# Minibinder swaps against a NodB homology domain

The target is a NodB homology domain-containing protein from Paenibacillus beijingensis.

Target sequence: MKGEKVVALTFDDGPDGRYTPEILDILKRYKVKASFFVVGTQAKKFPDVLKRIADEGHLIGNHTYHHIDLAKASKAKILQEIAYNDILIQRAVGFTPTFVRPPYGALSSEVRAELKSSGRELALWNVDTRDWAGTSVTVMRNNVNCKVKPGSVILMHSFGSGKIRHTVELLPLLIQDLRKQGYTFVTYDQLP

Starting binder sequence: MTFDQIVMELVLLLLKGEINVLEFSEHMEEVGITKEEQKRIIRKKGKDPDEVFERFEEIKKELQ

Modelled complex:
Amino acid sequence: MKGEKVVALTFDDGPDGRYTPEILDILKRYKVKASFFVVGTQAKKFPDVLKRIADEGHLIGNHTYHHIDLAKASKAKILQEIAYNDILIQRAVGFTPTFVRPPYGALSSEVRAELKSSGRELALWNVDTRDWAGTSVTVMRNNVNCKVKPGSVILMHSFGSGKIRHTVELLPLLIQDLRKQGYTFVTYDQLP
Amino acid sequence: MTFDQIVMELVLLLLKGEINVLEFSEHMEEVGITKEEQKRIIRKKGKDPDEVFERFEEIKKELQ
């Protein structure tokens, strides 16, 4: 979509066997494409769900193998965490992702240098729903509505505690809110 | 990076002593990359897989 009012919905920490499929069902119903930053330990457990993410046209990004703080990791550990997850993803879906999202948004000059030197691209966010904290649907809608602007990247999670039920409940309302405001939904790689 | 490039990058780090050979072996098994697949990639990238695996075994013995 060439319009300036685009937004990217993004989901960290999956896939899982429960909430990720529910999120995918909603996205399909509303005809929305989104982006999923997957953790290697989860990708190993749920390769079929990972394949479904790709088959239904969503972007897959790398969220490290063990969900570590990359800013505290050695060069060798950074490379290993990304590489082994890329391998798992490639085995499930037939390609390796371009984008890496560091857990916690944790960066250092070494992390940035290693991503650049290996031809990988950094994917952050600017709107945090706080779904991970058990935030109510009403408050999450307010968090997004107060901060969203053309080109925004909205952070949610597709795996975690039972609090992710709130993310599932939020998603159709959030899609409707943003459409009413004139936004169209794109995958992370389609942002201007 | 291609799949083959990613695997070869890990092999080269191991050969330089920058990653642990036991962790490498464990992770390759976990992600489903067999020794035969590793050897095929090593050969395709212009190295002798028998020499590379002989070096892996030497590195393992050095950790004892």

All structures and effects here come from computational prediction, not from measurement.

## L10->K and L13->V

With L10->K and L13->V, predicted recognition of the target is poorer than for the starting design, our first incumbent. Both leucines sit in binder helix 1, L10 against target Q80, A83 and Y84, and L13 against target L79. The variant cannot be placed reliably. Adding charge at one packing position and shortening the other could each weaken the fit.

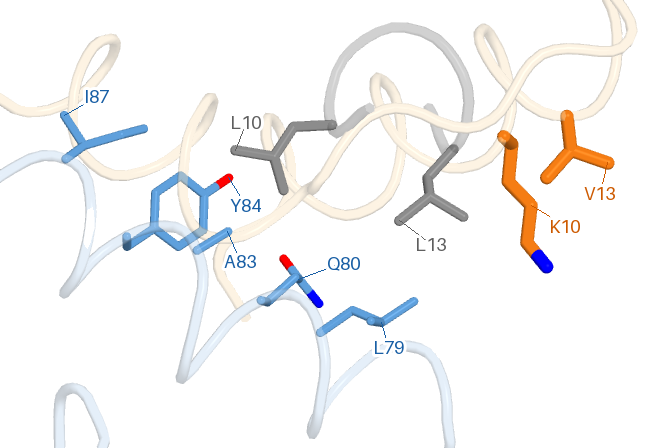
L10->K and L13->V, overlaid on the incumbent's pose near target L79, Q80, A83, Y84 and I87, with old side chains gray, new ones orange and target residues blue. In every panel, a dashed line is a polar contact in that particular model; the text follows the consensus of the predictions, so the two can differ.

## E9->V and I33->F

Once E9->V and I33->F are in the sequence, expected affinity is much lower. E9, in helix 1, only grazes target L79 and R120, while loop residue I33 rests on target I87 and R91. No dependable binding arrangement emerges. The ring may be too bulky for the loop, though neither swap is isolated.

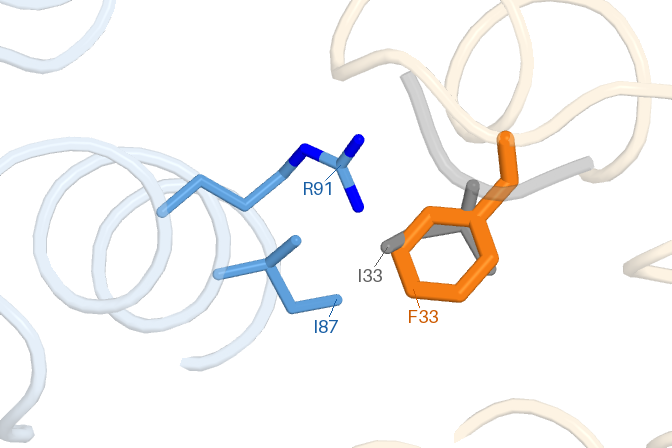
I33->F beside target I87 and R91.

## E30->F

The E30->F design is predicted to be a far worse binder than the incumbent. E30, in helix 2, hydrogen-bonds to target Y65, which phenylalanine's side chain cannot do. Losing that bond may matter in this sequence, but the variant's placement is too uncertain to show what the ring does.

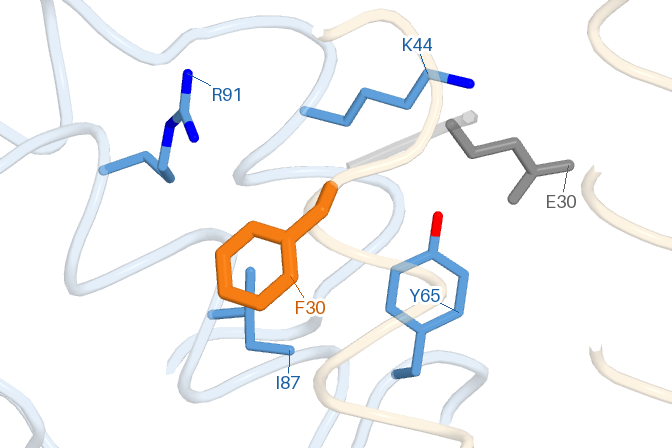
E30->F, overlaid on the incumbent's pose near target K44, Y65, I87 and R91.

## M1->F and F3->A

Predicted affinity with M1->F and F3->A stays about the same. At the binder's N-terminus, M1 lies against target S118 and makes a backbone hydrogen bond to target T96; F1 merely brushes that area. In helix 1, A3 keeps F3's contact with target Q90 but no longer reaches I87. Binder L10 also loses target Q80. These losses cost little, suggesting that position 3 can do without a ring.

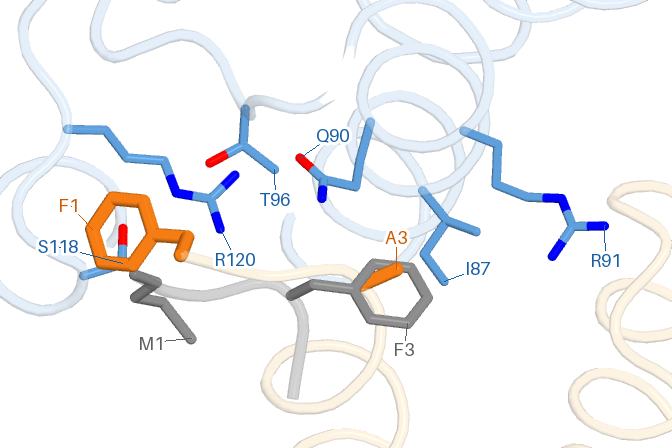
M1->F and F3->A near target I87, Q90, T96 and S118.

## L10->V and I19->F

L10->V with I19->F is strongly unfavorable for modelled binding. L10 and loop residue I19 both lean on target Q80, and the variant has no reliable pose. Valine may fall short of target A83 and Y84, or the ring may crowd Q80.

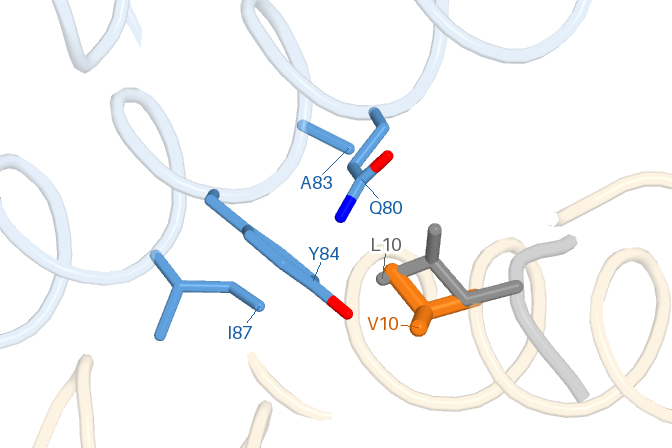
L10->V facing target Q80, A83, Y84 and I87.

## L13->M and E30->L

In the design with L13->M and E30->L, predicted recognition is much poorer. A more flexible chain replaces the leucine on target L79, and the side chain that hydrogen-bonds to target Y65 is again removed. The model cannot settle on a complex, leaving the cause open.

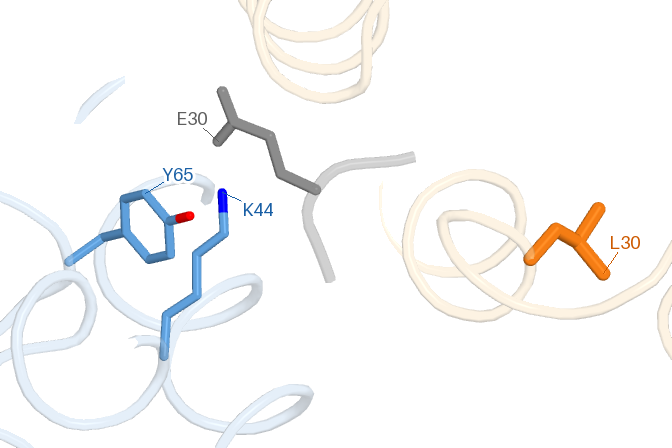
E30->L, overlaid on the incumbent's pose near target K44 and Y65.

## G32->A

Once G32->A is in the sequence, computed affinity is far lower. G32 sits in the loop after helix 2, where its backbone hydrogen-bonds to target R91. One added methyl group leaves the binder without a convincing placement. The loop probably needs a backbone shape that glycine adopts more easily than other residues.

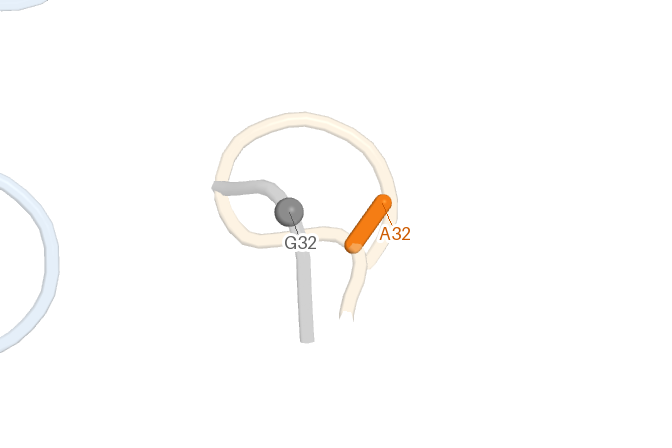
G32->A, overlaid on the incumbent's pose, with no target residue close enough to draw.

## F3->M and G32->P

The design with F3->M and G32->P is expected to bind far worse than the incumbent, and its pose is uncertain. Methionine replaces the ring on target I87 and Q90, while proline restricts the loop that meets target R91. The result fits a need for glycine, though position 3 may contribute.

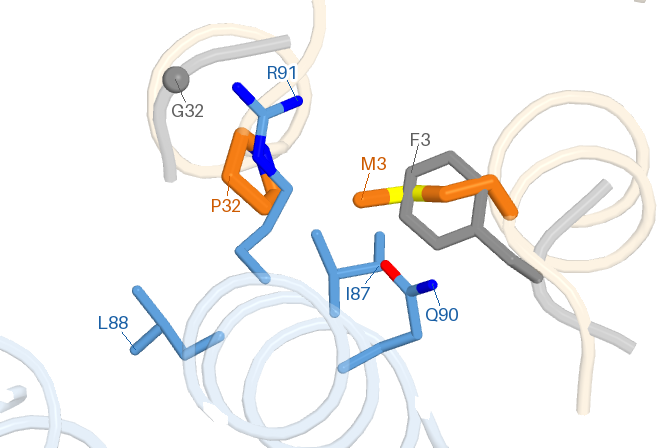
F3->M and G32->P, overlaid on the incumbent's pose near target I87, L88, Q90 and R91.

## M1->Q and E9->V

Predicted affinity with M1->Q and E9->V is essentially level. Q1 preserves the packing on target S118 and the backbone bond to T96, which needs no particular side chain. V9 gives up E9's faint contacts, and binder V7 now meets target I87. That E9->V is tolerated here casts suspicion on I33->F in the earlier pair.

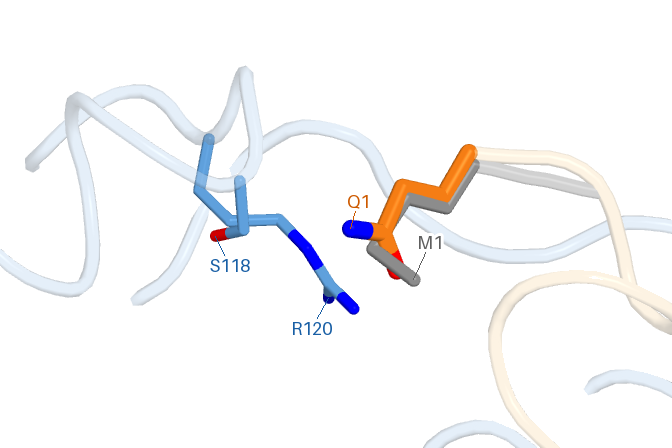
M1->Q beside target S118 and R120.

## F3->L and E23->T

F3->L with E23->T has little net effect on predicted binding. L3 covers target I87 and Q90, as F3 does. In helix 2, E23 skims target Q80, and T23 skims Q80 and Y84. The contacts hardly change, although a level result can hide opposing effects.

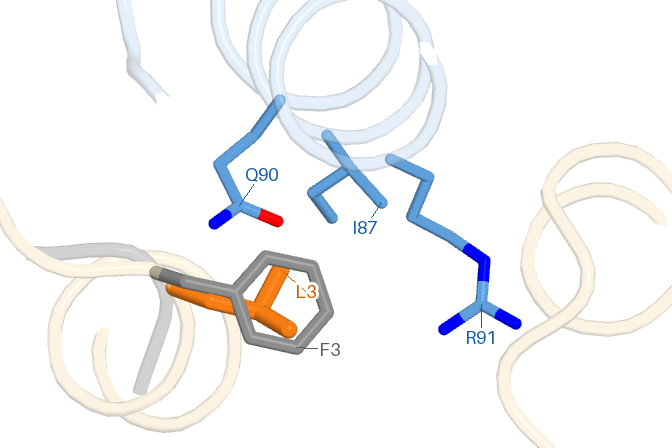
F3->L near target I87, Q90 and R91.

## E23->R and V31->I

With E23->R and V31->I, modelled recognition is much poorer. The first swap reverses a charge near target Q80. The second enlarges a helix 2 residue nestled among target Y84, I87 and L88. That site may lack room for another carbon, but no trustworthy structure is available to check this.

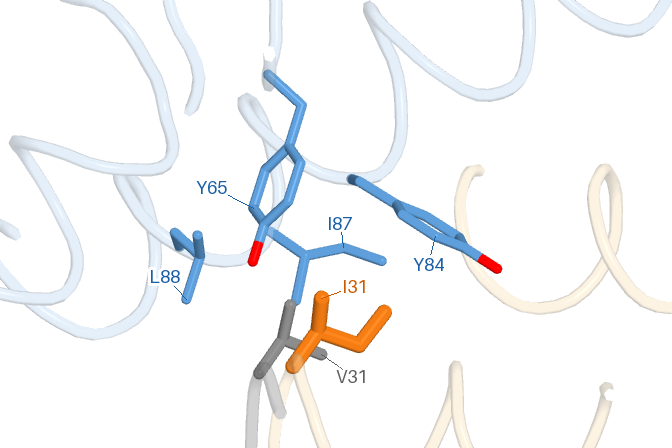
V31->I among target Y65, Y84, I87 and L88.

## F3->L

Once F3->L alone is in the sequence, predicted affinity is much higher, and this design becomes the incumbent. Leucine packs on the same target residues, I87 and Q90, while binder V31 gains a backbone hydrogen bond to target R91. The smaller side chain may let the binder seat better, though the contacts only partly explain so large a gain. By comparison, E23->T appears to cancel the benefit in the earlier pair.

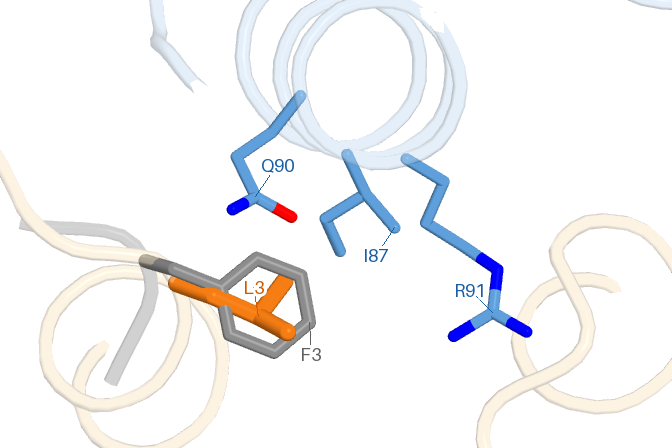
F3->L beside target I87, Q90 and R91.

## I6->N and E30->F

The design with I6->N and E30->F is a better predicted binder than the incumbent and replaces it. In helix 1, N6 retains isoleucine's packing on target A83, D86 and I87 and adds hydrogen bonds to D86 and R120. Its amide suits these charged neighbors. F30 trades the bond to target Y65 for packing on target K44 and L88.

Binder L3, V7 and E9 gain contacts with target R91, I87 and L79, respectively, while binder V31 loses target Y84 and binder I33 loses target I87. E30->F alone is very costly in the starting sequence, so its effect seems to depend on context. The gain belongs to the pair, on the L3 background.

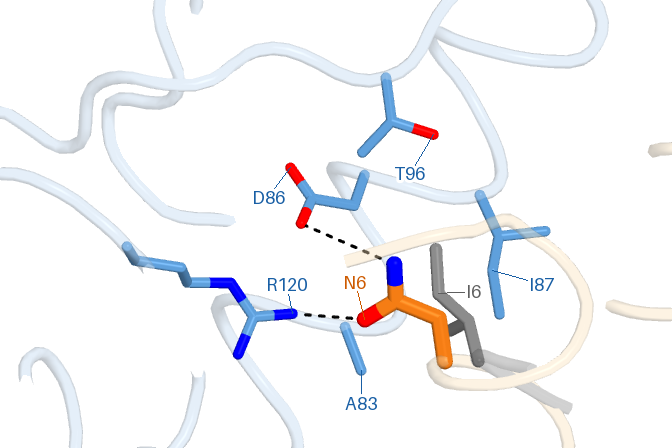
I6->N among target A83, D86, I87, T96 and R120.

## T2->S and H27->F

Predicted affinity with T2->S and H27->F goes up, making this the new incumbent. Position 2, in the N-terminal loop, just brushes target T96 either way. In helix 2, H27 packs on target Y65 and Y84 and hydrogen-bonds to the Y84 backbone. F27 forfeits that bond but extends the packing to target I87 and L88.

Also lost are binder F24's backbone bond to target Y84, binder M28's contact with target I87 and binder E37's salt bridge to target R91. Fuller coverage of this hydrophobic patch plausibly outweighs them, although H27->F is not tested alone.

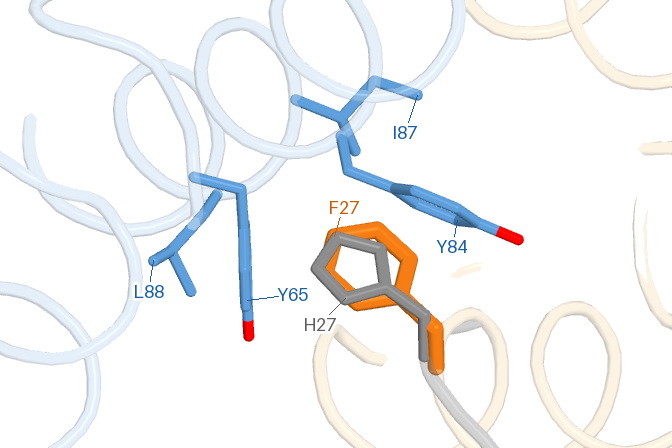
H27->F against target Y65, Y84, I87 and L88.

## L10->F and F27->K

L10->F with F27->K is strongly unfavorable for expected binding, and no credible pose results. Both positions pack on target Y84 and I87. A ring may overfill the leucine's space, while lysine brings a charge to a largely nonpolar patch.

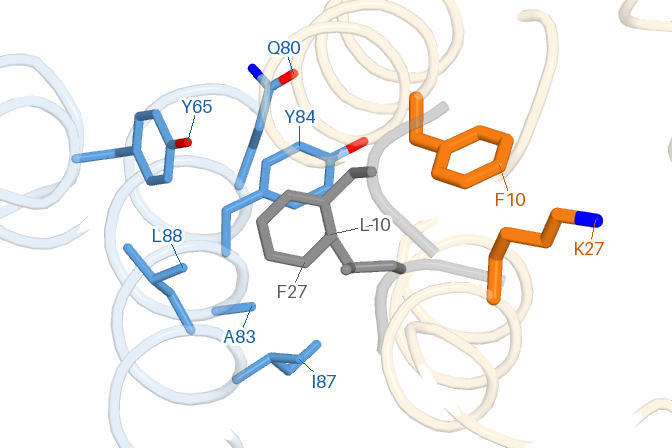
L10->F and F27->K, overlaid on the incumbent's pose near target Y65, Q80, A83, Y84, I87 and L88.

## D48->N

In the D48->N design, predicted recognition is intact. Neither side chain at this binder loop position has a persistent target contact, which probably explains why removing the charge matters little. The incumbent stays.

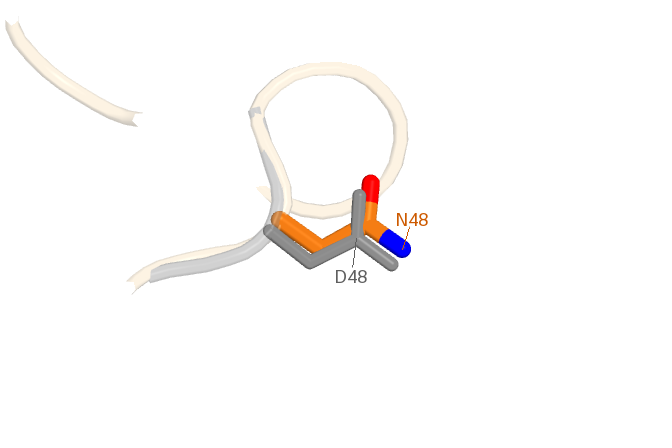
D48->N, with no target residue near enough to draw.

## I33->V

Once I33->V is in the sequence, expected affinity is about unchanged. The shorter loop residue still rests on target R91, and binder E37 in helix 3 regains its salt bridge to that arginine. This brings no clear advantage, so I33 stays.

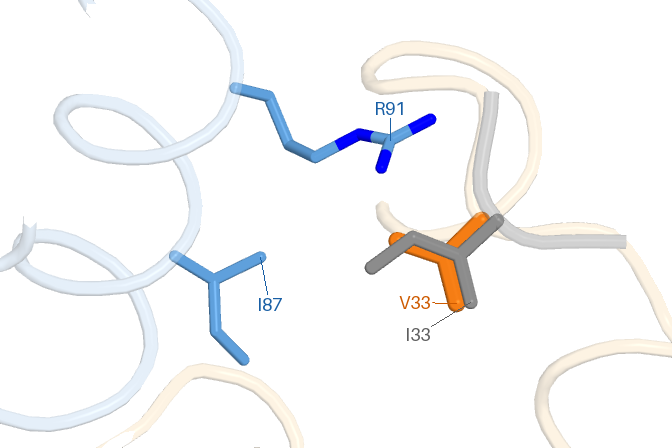
I33->V beside target I87 and R91.

## The resulting design

The best design carries T2->S, F3->L, I6->N, H27->F and E30->F. Its interface is confidently modelled, and it is predicted to bind far better than the start.

Final binder sequence: MSLDQNVMELVLLLLKGEINVLEFSEFMEFVGITKEEQKRIIRKKGKDPDEVFERFEEIKKELQ

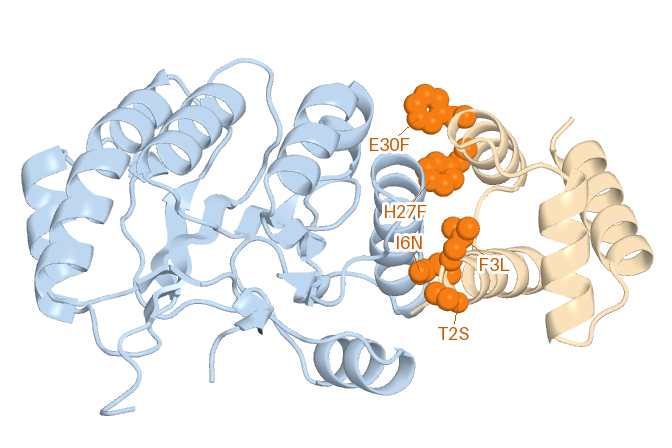
The final complex, target pale blue and binder pale orange, with side chains that differ from the start as orange spheres.

## What this target wants

The predictions favor nonpolar coverage of the helical target surface from L79 to R91. Binder L3 covers target I87, Q90 and R91, L10 spans target Q80 to I87, and L13 meets target A76 and L79. From helix 2, F27 covers target Y65, Y84, I87 and L88, with a compact V31 nearby.

At the polar margins, they favor binder N6 by target D86 and R120, paired with F30 on target K44 and L88. Binder E9 forms a salt bridge to target R120 in the final model. G32 is worth preserving, since its backbone and that of V31 both bond to target R91. Binder positions 1 and 48 look permissive, and position 33 accepts isoleucine or valine.

The predictions argue against replacing G32, or introducing F30 alone into the starting sequence. Evidence from paired swaps also discourages charge at binder positions 10 and 27, resizing L10, replacing L13 or E23, and adding bulk at 19, 31 or 33.